Client: My target is the replication initiation control protein YabA from Streptococcus gordonii. Where does my minibinder sit on it?

The target sequence is MDKREIFDALDDFSQNLMLTLAEVEAIKKNLKSVIEENTVLRLENDKLRERLGEVEKTGPSKGGGQGRENLERIYLDGFHICTDFYGQRRDNDEEECAFCNELLFRE

The starting binder is SSFSFRLLLKREFRKIIEAAVEWAEEHLDPELVERGRRALLKAAEKDDEAMIVGRKALRAMLEAADSGGDTKEFEKALEELEKRVN

Co-folded model of the target and the binder:
Amino acid sequence: MDKREIFDALDDFSQNLMLTLAEVEAIKKNLKSVIEENTVLRLENDKLRERLGEVEKTGPSKGGGQGRENLERIYLDGFHICTDFYGQRRDNDEEECAFCNELLFRE
Amino acid sequence: SSFSFRLLLKREFRKIIEAAVEWAEEHLDPELVERGRRALLKAAEKDDEAMIVGRKALRAMLEAADSGGDTKEFEKALEELEKRVN
């Protein structure tokens, strides 16, 4: 290689090295985001497990009204009580879950 | 994947090092150039941060060879590189 080719190759290498470093930094940022989301989801899961334990202790056998009050409390705390999404956090918006409402108001 | 690209990047760096050494040996003290070659090849095997310091030292070697053999900046950059790779 002549002098110009060597300098050009080194400039190209430097640019590629900088791109590699930027990519590594982006991966680190994304990994941090995933770890934070995992932590939040674990905390929400723990809250749901605690509420499920309260529902099981009170039991439907105490009478339908208390059973529904326990489920309503879980729903108002921001969690689904329907079969499909049981234990998952609900949106805190004006929208209500039709499946949860059906269970709360069944005959 | 990024691992495959890093392996290609390290291979390219080694090719540039050998080409630069061959050219610089025509212009600089061969013992100094060989010292540079050893440190630069270690940087290629280590990590990206070592390669950044290595690139600086390699450019300083080329500039010293191109400018008539004033190796002061190359020797300074080479000392920094050697601290990182040794």

Consultant: It lies along the target's N-terminal helix. There, target I6, F7, L10, F13, L17 and L21 form a hydrophobic stripe, bordered by polar residues such as K3, D11, S14 and N16. The binder meets this stripe with its first and third helices. Nothing here is measured in a lab: the structures are predicted, and each effect is judged by a model's score for the interface.

Client: What does D48L/R55A do to the starting binder?

Consultant: The pair is predicted to be tolerated, with no real change. Both replacements are in helix 3. Binder D48 lies against target L17 and L21, while leucine reaches only L21. Binder R55 covers target L10, F13 and S14 and hydrogen-bonds to S14, nearly all of which alanine gives up. Either those contacts matter little or the leucine offsets their loss. The starting binder remains the working design.

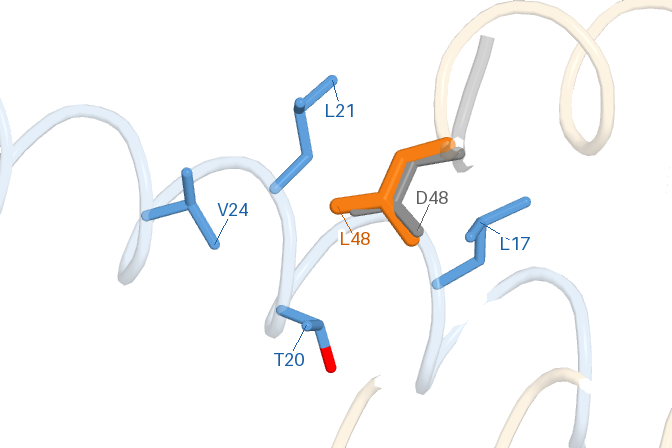
D48L is shown near target L17, T20, L21 and V24, with the old side chain gray, the new one orange and the target's residues blue. These views use one predicted model apiece and draw its polar contacts as dashes; the description keeps to bonds found in a majority of the models.

Client: How about F5K/E12Q/E31K?

Consultant: This variant is expected to be a stronger binder, and it becomes the working design. In helix 1, position 5 trades a contact with target N16 for a salt bridge to target E23. Binder E12 has no lasting contact, whereas glutamine hydrogen-bonds to target D12 and N16 and rests on target F13. Position 31, in helix 2, stays off the interface. A better match to the target's acidic residues may explain the gain, but no single replacement can be credited.

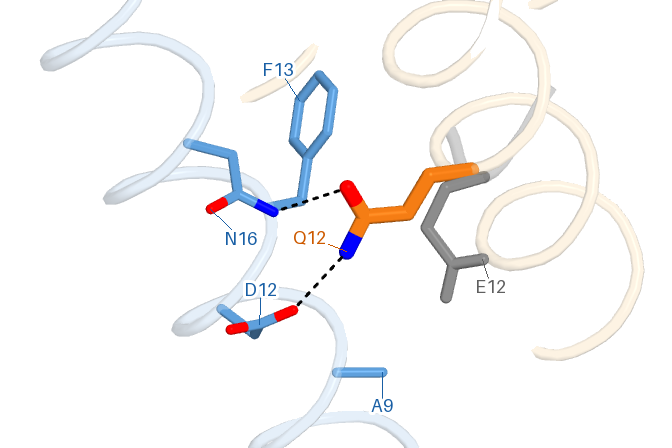
E12Q is shown with target A9, D12, F13 and N16.

Client: What happens with I16E?

Consultant: Computed binding goes down sharply. Binder I16, in helix 1, nestles among target A9, L10 and F13, and with glutamate there is no reliable bound arrangement. The likely cause is the cost of burying a charge in a hydrophobic patch with nothing to neutralize it. Isoleucine stays.

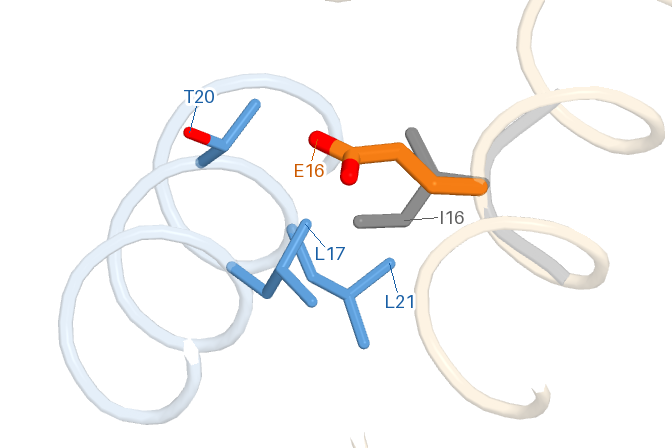
I16E is shown with target L17, T20 and L21, with the old binder laid onto the new pose.

Client: And I16M/M51F/R59V?

Consultant: That variant is far inferior by the score. In the working design, I16 meets target A9, L10 and F13, M51 meets target F13 and L17, and R59 lies across target F7 and L10 while pairing with target D11. The variant cannot be placed with confidence. All the new side chains are hydrophobic, which suggests that hydrophobicity alone is not enough, though the blame cannot be divided.

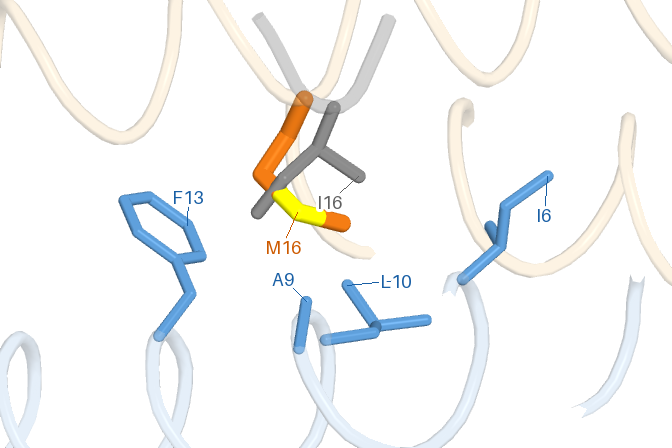
I16M appears among target I6, A9, L10 and F13.

Client: What is the effect of S4A?

Consultant: Computed binding stays about level. Neither serine nor alanine at this helix 1 position keeps contact with the target. A salt bridge appears elsewhere, between binder R55 and target D11, without evident benefit, and the replacement is not kept.

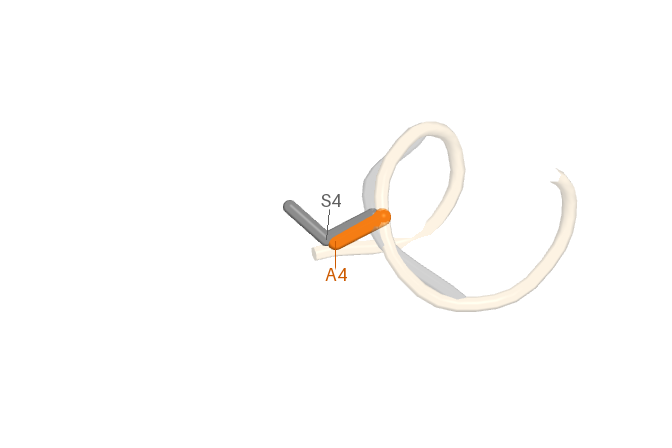
S4A is shown with no target residue close enough to be drawn.

Client: How does Q12F/M51I/L58M fare?

Consultant: It is predicted to be severely damaging and is set aside. Phenylalanine cannot make the hydrogen bonds that binder Q12 offers target D12 and N16. The other replacements reshape helix 3 where M51 touches target F13 and L17 and where L58 touches target L10. Poor fit against the stripe is plausible, but without a trustworthy complex the cause remains open.

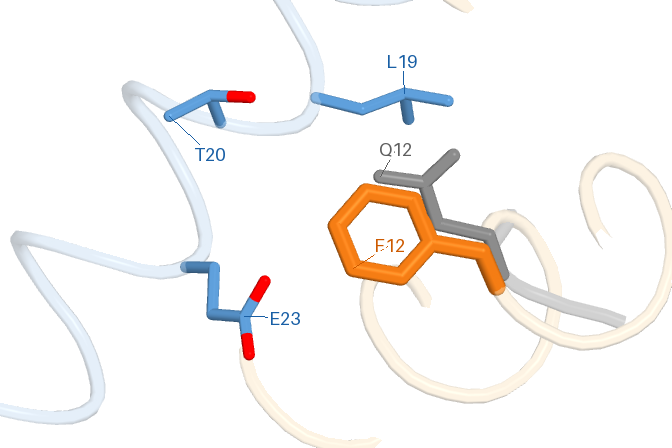
Q12F is shown with target L19, T20 and E23, with the old binder superimposed on the new pose.

Client: What about E18K/A39V/D66E?

Consultant: This variant is about equal by the score, so the working design stands. Binder positions 18 and 39 make no steady contact before or after. At position 66, in helix 3, the longer glutamate preserves the salt bridge to target K3 and reaches target F7, which binder R59 stops touching. Either acid seems able to partner that lysine.

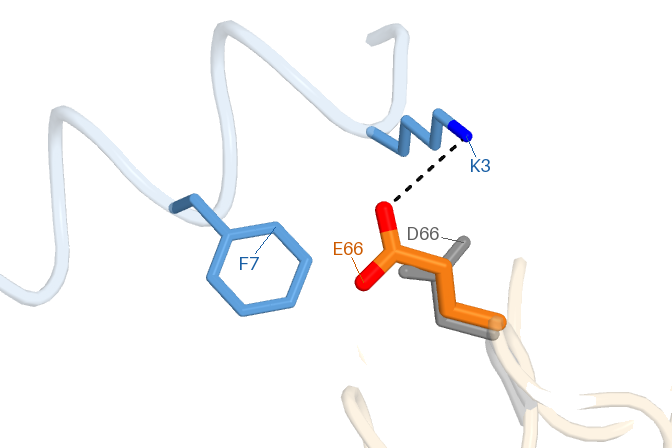
D66E is drawn beside target K3 and F7.

Client: What comes of F13W/M51L/L58A?

Consultant: The variant is expected to be a weaker binder and is dropped. Tryptophan at binder position 13 still meets target F13, and alanine at 58 still meets target L10, but leucine at 51 retains target L17 while losing target F13. Binder Q12 also loses its hydrogen bonds to target D12 and N16, and binder I52 leaves target L17. Resizing these central side chains together may disturb how their neighbors sit.

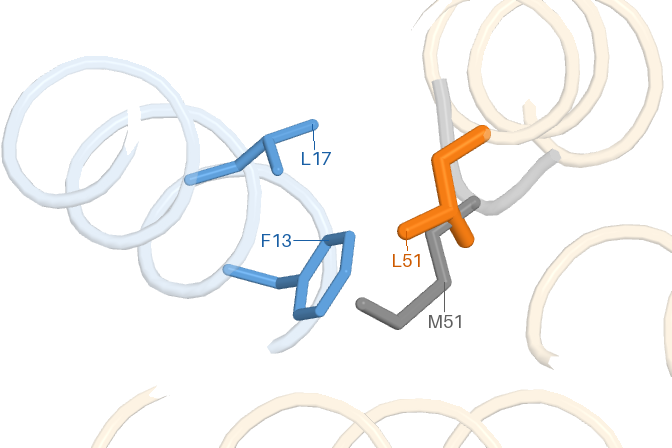
M51L is shown with target F13 and L17.

Client: And L9N/A20G/D66E?

Consultant: Computed binding goes down slightly, so none is kept. Binder L9, in helix 1, spans target F13, N16, L17 and T20. Asparagine touches target N16 and hydrogen-bonds to T20, but abandons the hydrophobic pair. Binder position 20 only grazes target I6 either way, and E66 maintains the salt bridge to target K3. Lost hydrophobic cover at position 9 is a reasonable explanation, although binder R55 also loses its hydrogen bond to target S14.

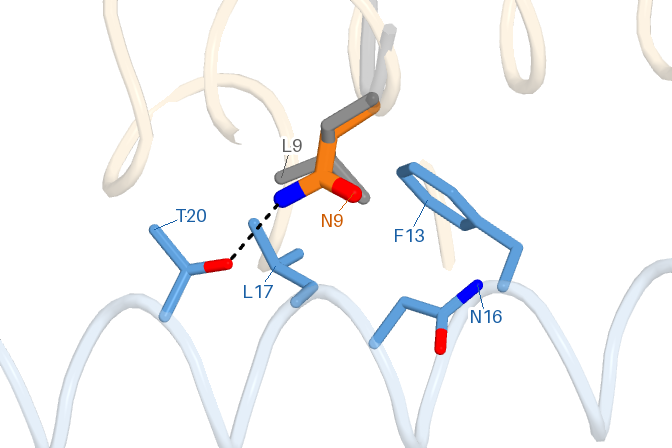
L9N appears with target F13, N16, L17 and T20.

Client: What does F13L/W23E do?

Consultant: These helix 1 replacements are predicted to be damaging and are left out. Leucine still touches target F13. Glutamate, like the tryptophan it replaces, touches target K3 and I6, and it adds a salt bridge to K3. However, binder M51 loses target F13 and L17. The aromatic rings may supply packing bulk that a new charge pair cannot make up for.

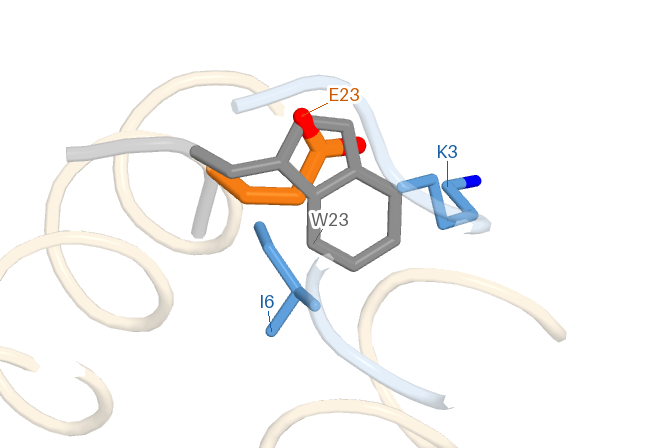
W23E is shown beside target K3 and I6.

Client: What about A20G alone?

Consultant: It is predicted to be tolerated, with no gain to carry forward. Alanine and glycine both just brush target I6, while binder A19 picks up target I6 and binder I52 picks up target M18. Since D66E also appears in a neutral variant, this points toward L9N as the source of the earlier slight decline.

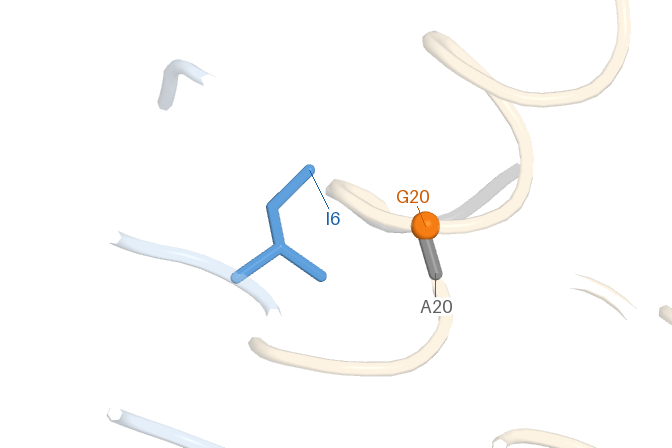
A20G is drawn next to target I6.

Client: How does F13Y/I16F/A19K compare?

Consultant: It is expected to be a much weaker binder and is not adopted. Binder F13 normally meets target F13, I16 fits against target A9, L10 and F13, and A19 touches target M1. The variant has no dependable pose. A ring at 16 could crowd the interface, and lysine at 19 brings bulk and positive charge near the target's N-terminus, but both explanations are inferences.

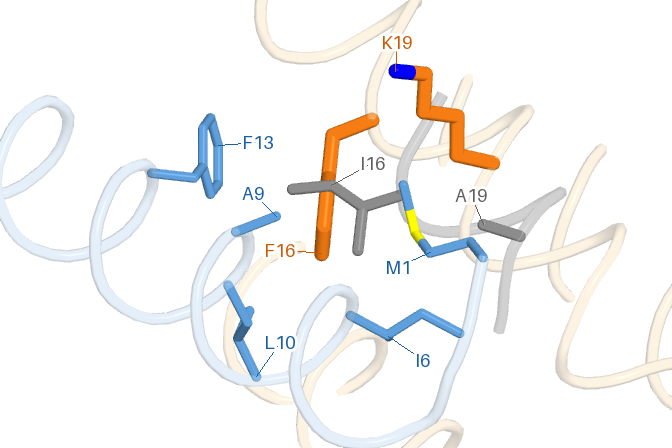
I16F and A19K are shown with target M1, I6, A9, L10 and F13.

Client: And L9E/A19K/M51F?

Consultant: Computed binding goes down steeply, and the working design is unchanged. No convincing complex emerges. Glutamate puts a charge where binder L9 covers target F13 and L17, phenylalanine puts a rigid ring where binder M51 meets those same residues, and lysine replaces the small alanine by target M1. A19K and M51F each recur in strongly damaging variants, but neither is seen alone.

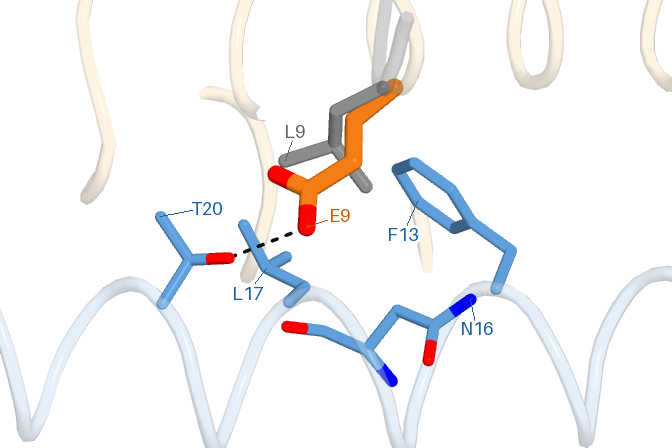
L9E is drawn with target F13, N16, L17 and T20.

Client: What happens with D48L/I52V?

Consultant: The pair is predicted to be advantageous and joins the working design. Binder D48 touches only target L21 in this background, while leucine reaches both L17 and L21. At position 52, valine keeps target L17 and exchanges target L21 for M18. Leucine plausibly suits this hydrophobic stretch better than aspartate. Still, D48L with R55A is neutral, so the gain may depend on the valine, on retaining R55 or on the changed background.

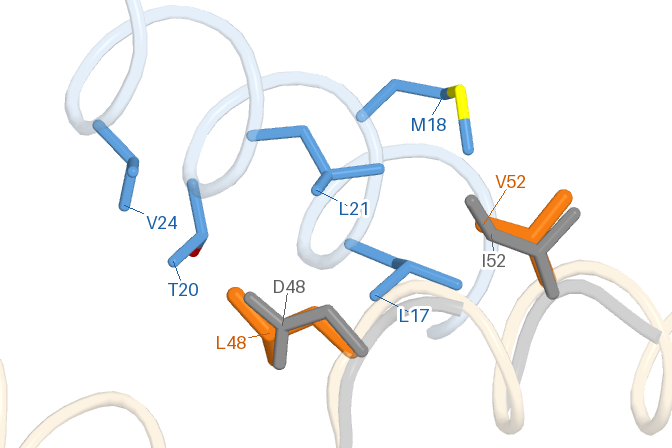
I52V and D48L are shown with target L17, M18, T20, L21 and V24.

Client: What does S2L do?

Consultant: Computed binding goes up slightly, and L2 enters the working design. Serine, at the start of helix 1, has no stable partner on the target, whereas leucine lies against target V24 and I27. It probably helps by covering more of the hydrophobic stripe.

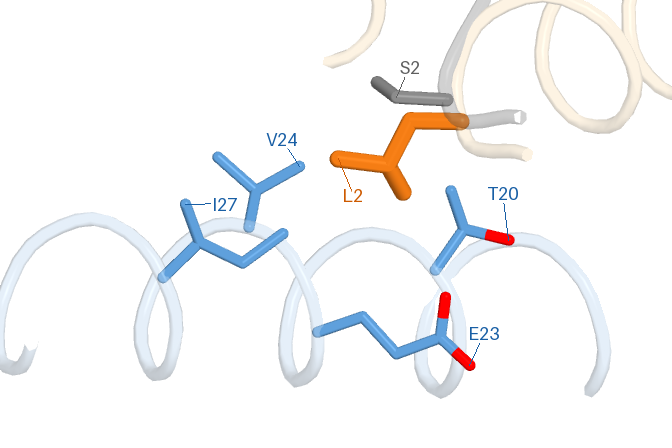
S2L appears with target T20, E23, V24 and I27.

Client: How about L2H/W23E?

Consultant: This variant is inferior by the score and is discarded. The more polar histidine holds target V24 but loses I27. Glutamate at binder position 23 again touches target K3 and I6 and pairs with K3, yet binder A19, V52 and L58 lose target M1, M18 and L10, respectively. Both variants containing W23E fall behind, which suggests tryptophan is preferable without isolating its effect.

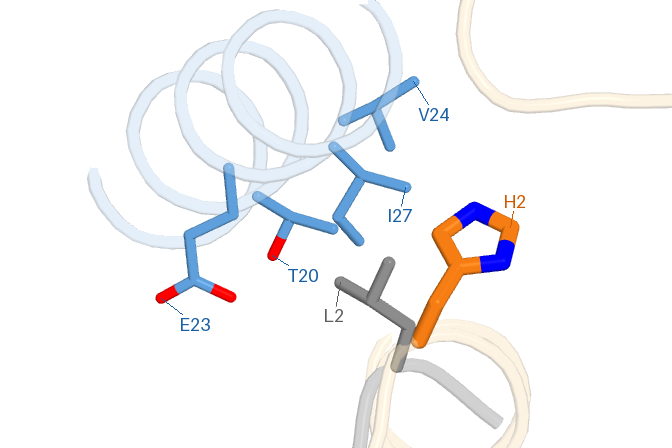
L2H is shown with target T20, E23, V24 and I27.

Client: What is predicted for A19D/R59E/L62I?

Consultant: They are predicted to be tolerated, leaving the working design as it is. Aspartate at 19 keeps target M1 but loses I6, and isoleucine at 62 preserves contact with target I6 and F7. Glutamate at 59 retains target F7 while losing target L10 and the salt bridge to target D11. A new bridge between binder E63 and target K3 may compensate, or the original one may contribute little.

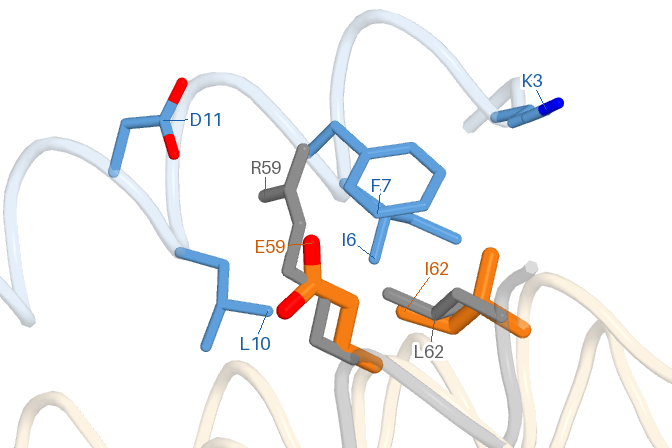
L62I and R59E are drawn with target K3, I6, F7, L10 and D11.

Client: And K5R/Q12E/R59K?

Consultant: Computed binding is essentially unchanged, so these are not taken up. Arginine at 5 maintains the salt bridge to target E23 and touches target T20. Glutamate at 12 loses the hydrogen bonds to target D12 and N16 and only skims target F13. Lysine at 59 keeps target L10 but lets go of F7 and D11. Binder Q12's hydrogen bonds therefore look dispensable here, which cautions against crediting them for the earlier gain.

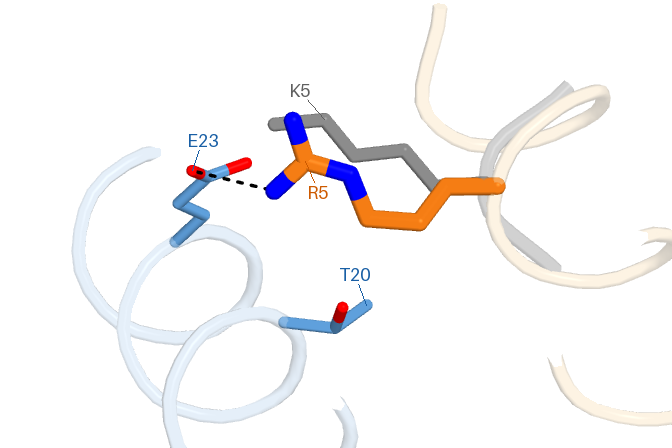
K5R is shown beside target T20 and E23.

Client: Which design is best overall?

Consultant: It is the one carrying S2L/F5K/E12Q/E31K/D48L/I52V. It is expected to be a far stronger binder than the start, although its predicted interface is only moderately confident.

Its sequence is SLFSKRLLLKRQFRKIIEAAVEWAEEHLDPKLVERGRRALLKAAEKDLEAMVVGRKALRAMLEAADSGGDTKEFEKALEELEKRVN

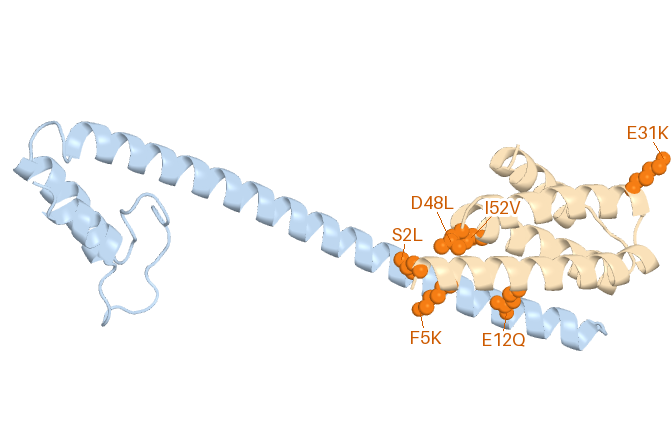
The whole final complex is shown with the target pale blue, the binder pale orange and the side chains that differ from the start as orange spheres.

Client: So what does this target want from a binder?

Consultant: The predictions favor well-fitted hydrophobic cover along the target's stripe. At the center, binder L9, F13, I16 and M51 surround target F13, with the clearest evidence for keeping isoleucine at 16. Binder W23, L58 and an aliphatic residue at 62 cover the stretch around target I6, F7 and L10. In the other direction, leucine at 48 together with valine at 52 suits target L17, M18 and L21, and leucine at 2 adds a little at target V24 and I27.

Along the edges, a basic residue at binder position 5 complements target E23, and an acid at 66 complements target K3. The polar contacts of binder positions 12, 55 and 59 appear more negotiable, since each is lost in a tolerated variant.

The predictions argue against an acid at binder position 16 and, less directly, against polar residues at 9 or trading W23 for a salt bridge. They also disfavor resizing several central side chains at once, even when the replacements are hydrophobic.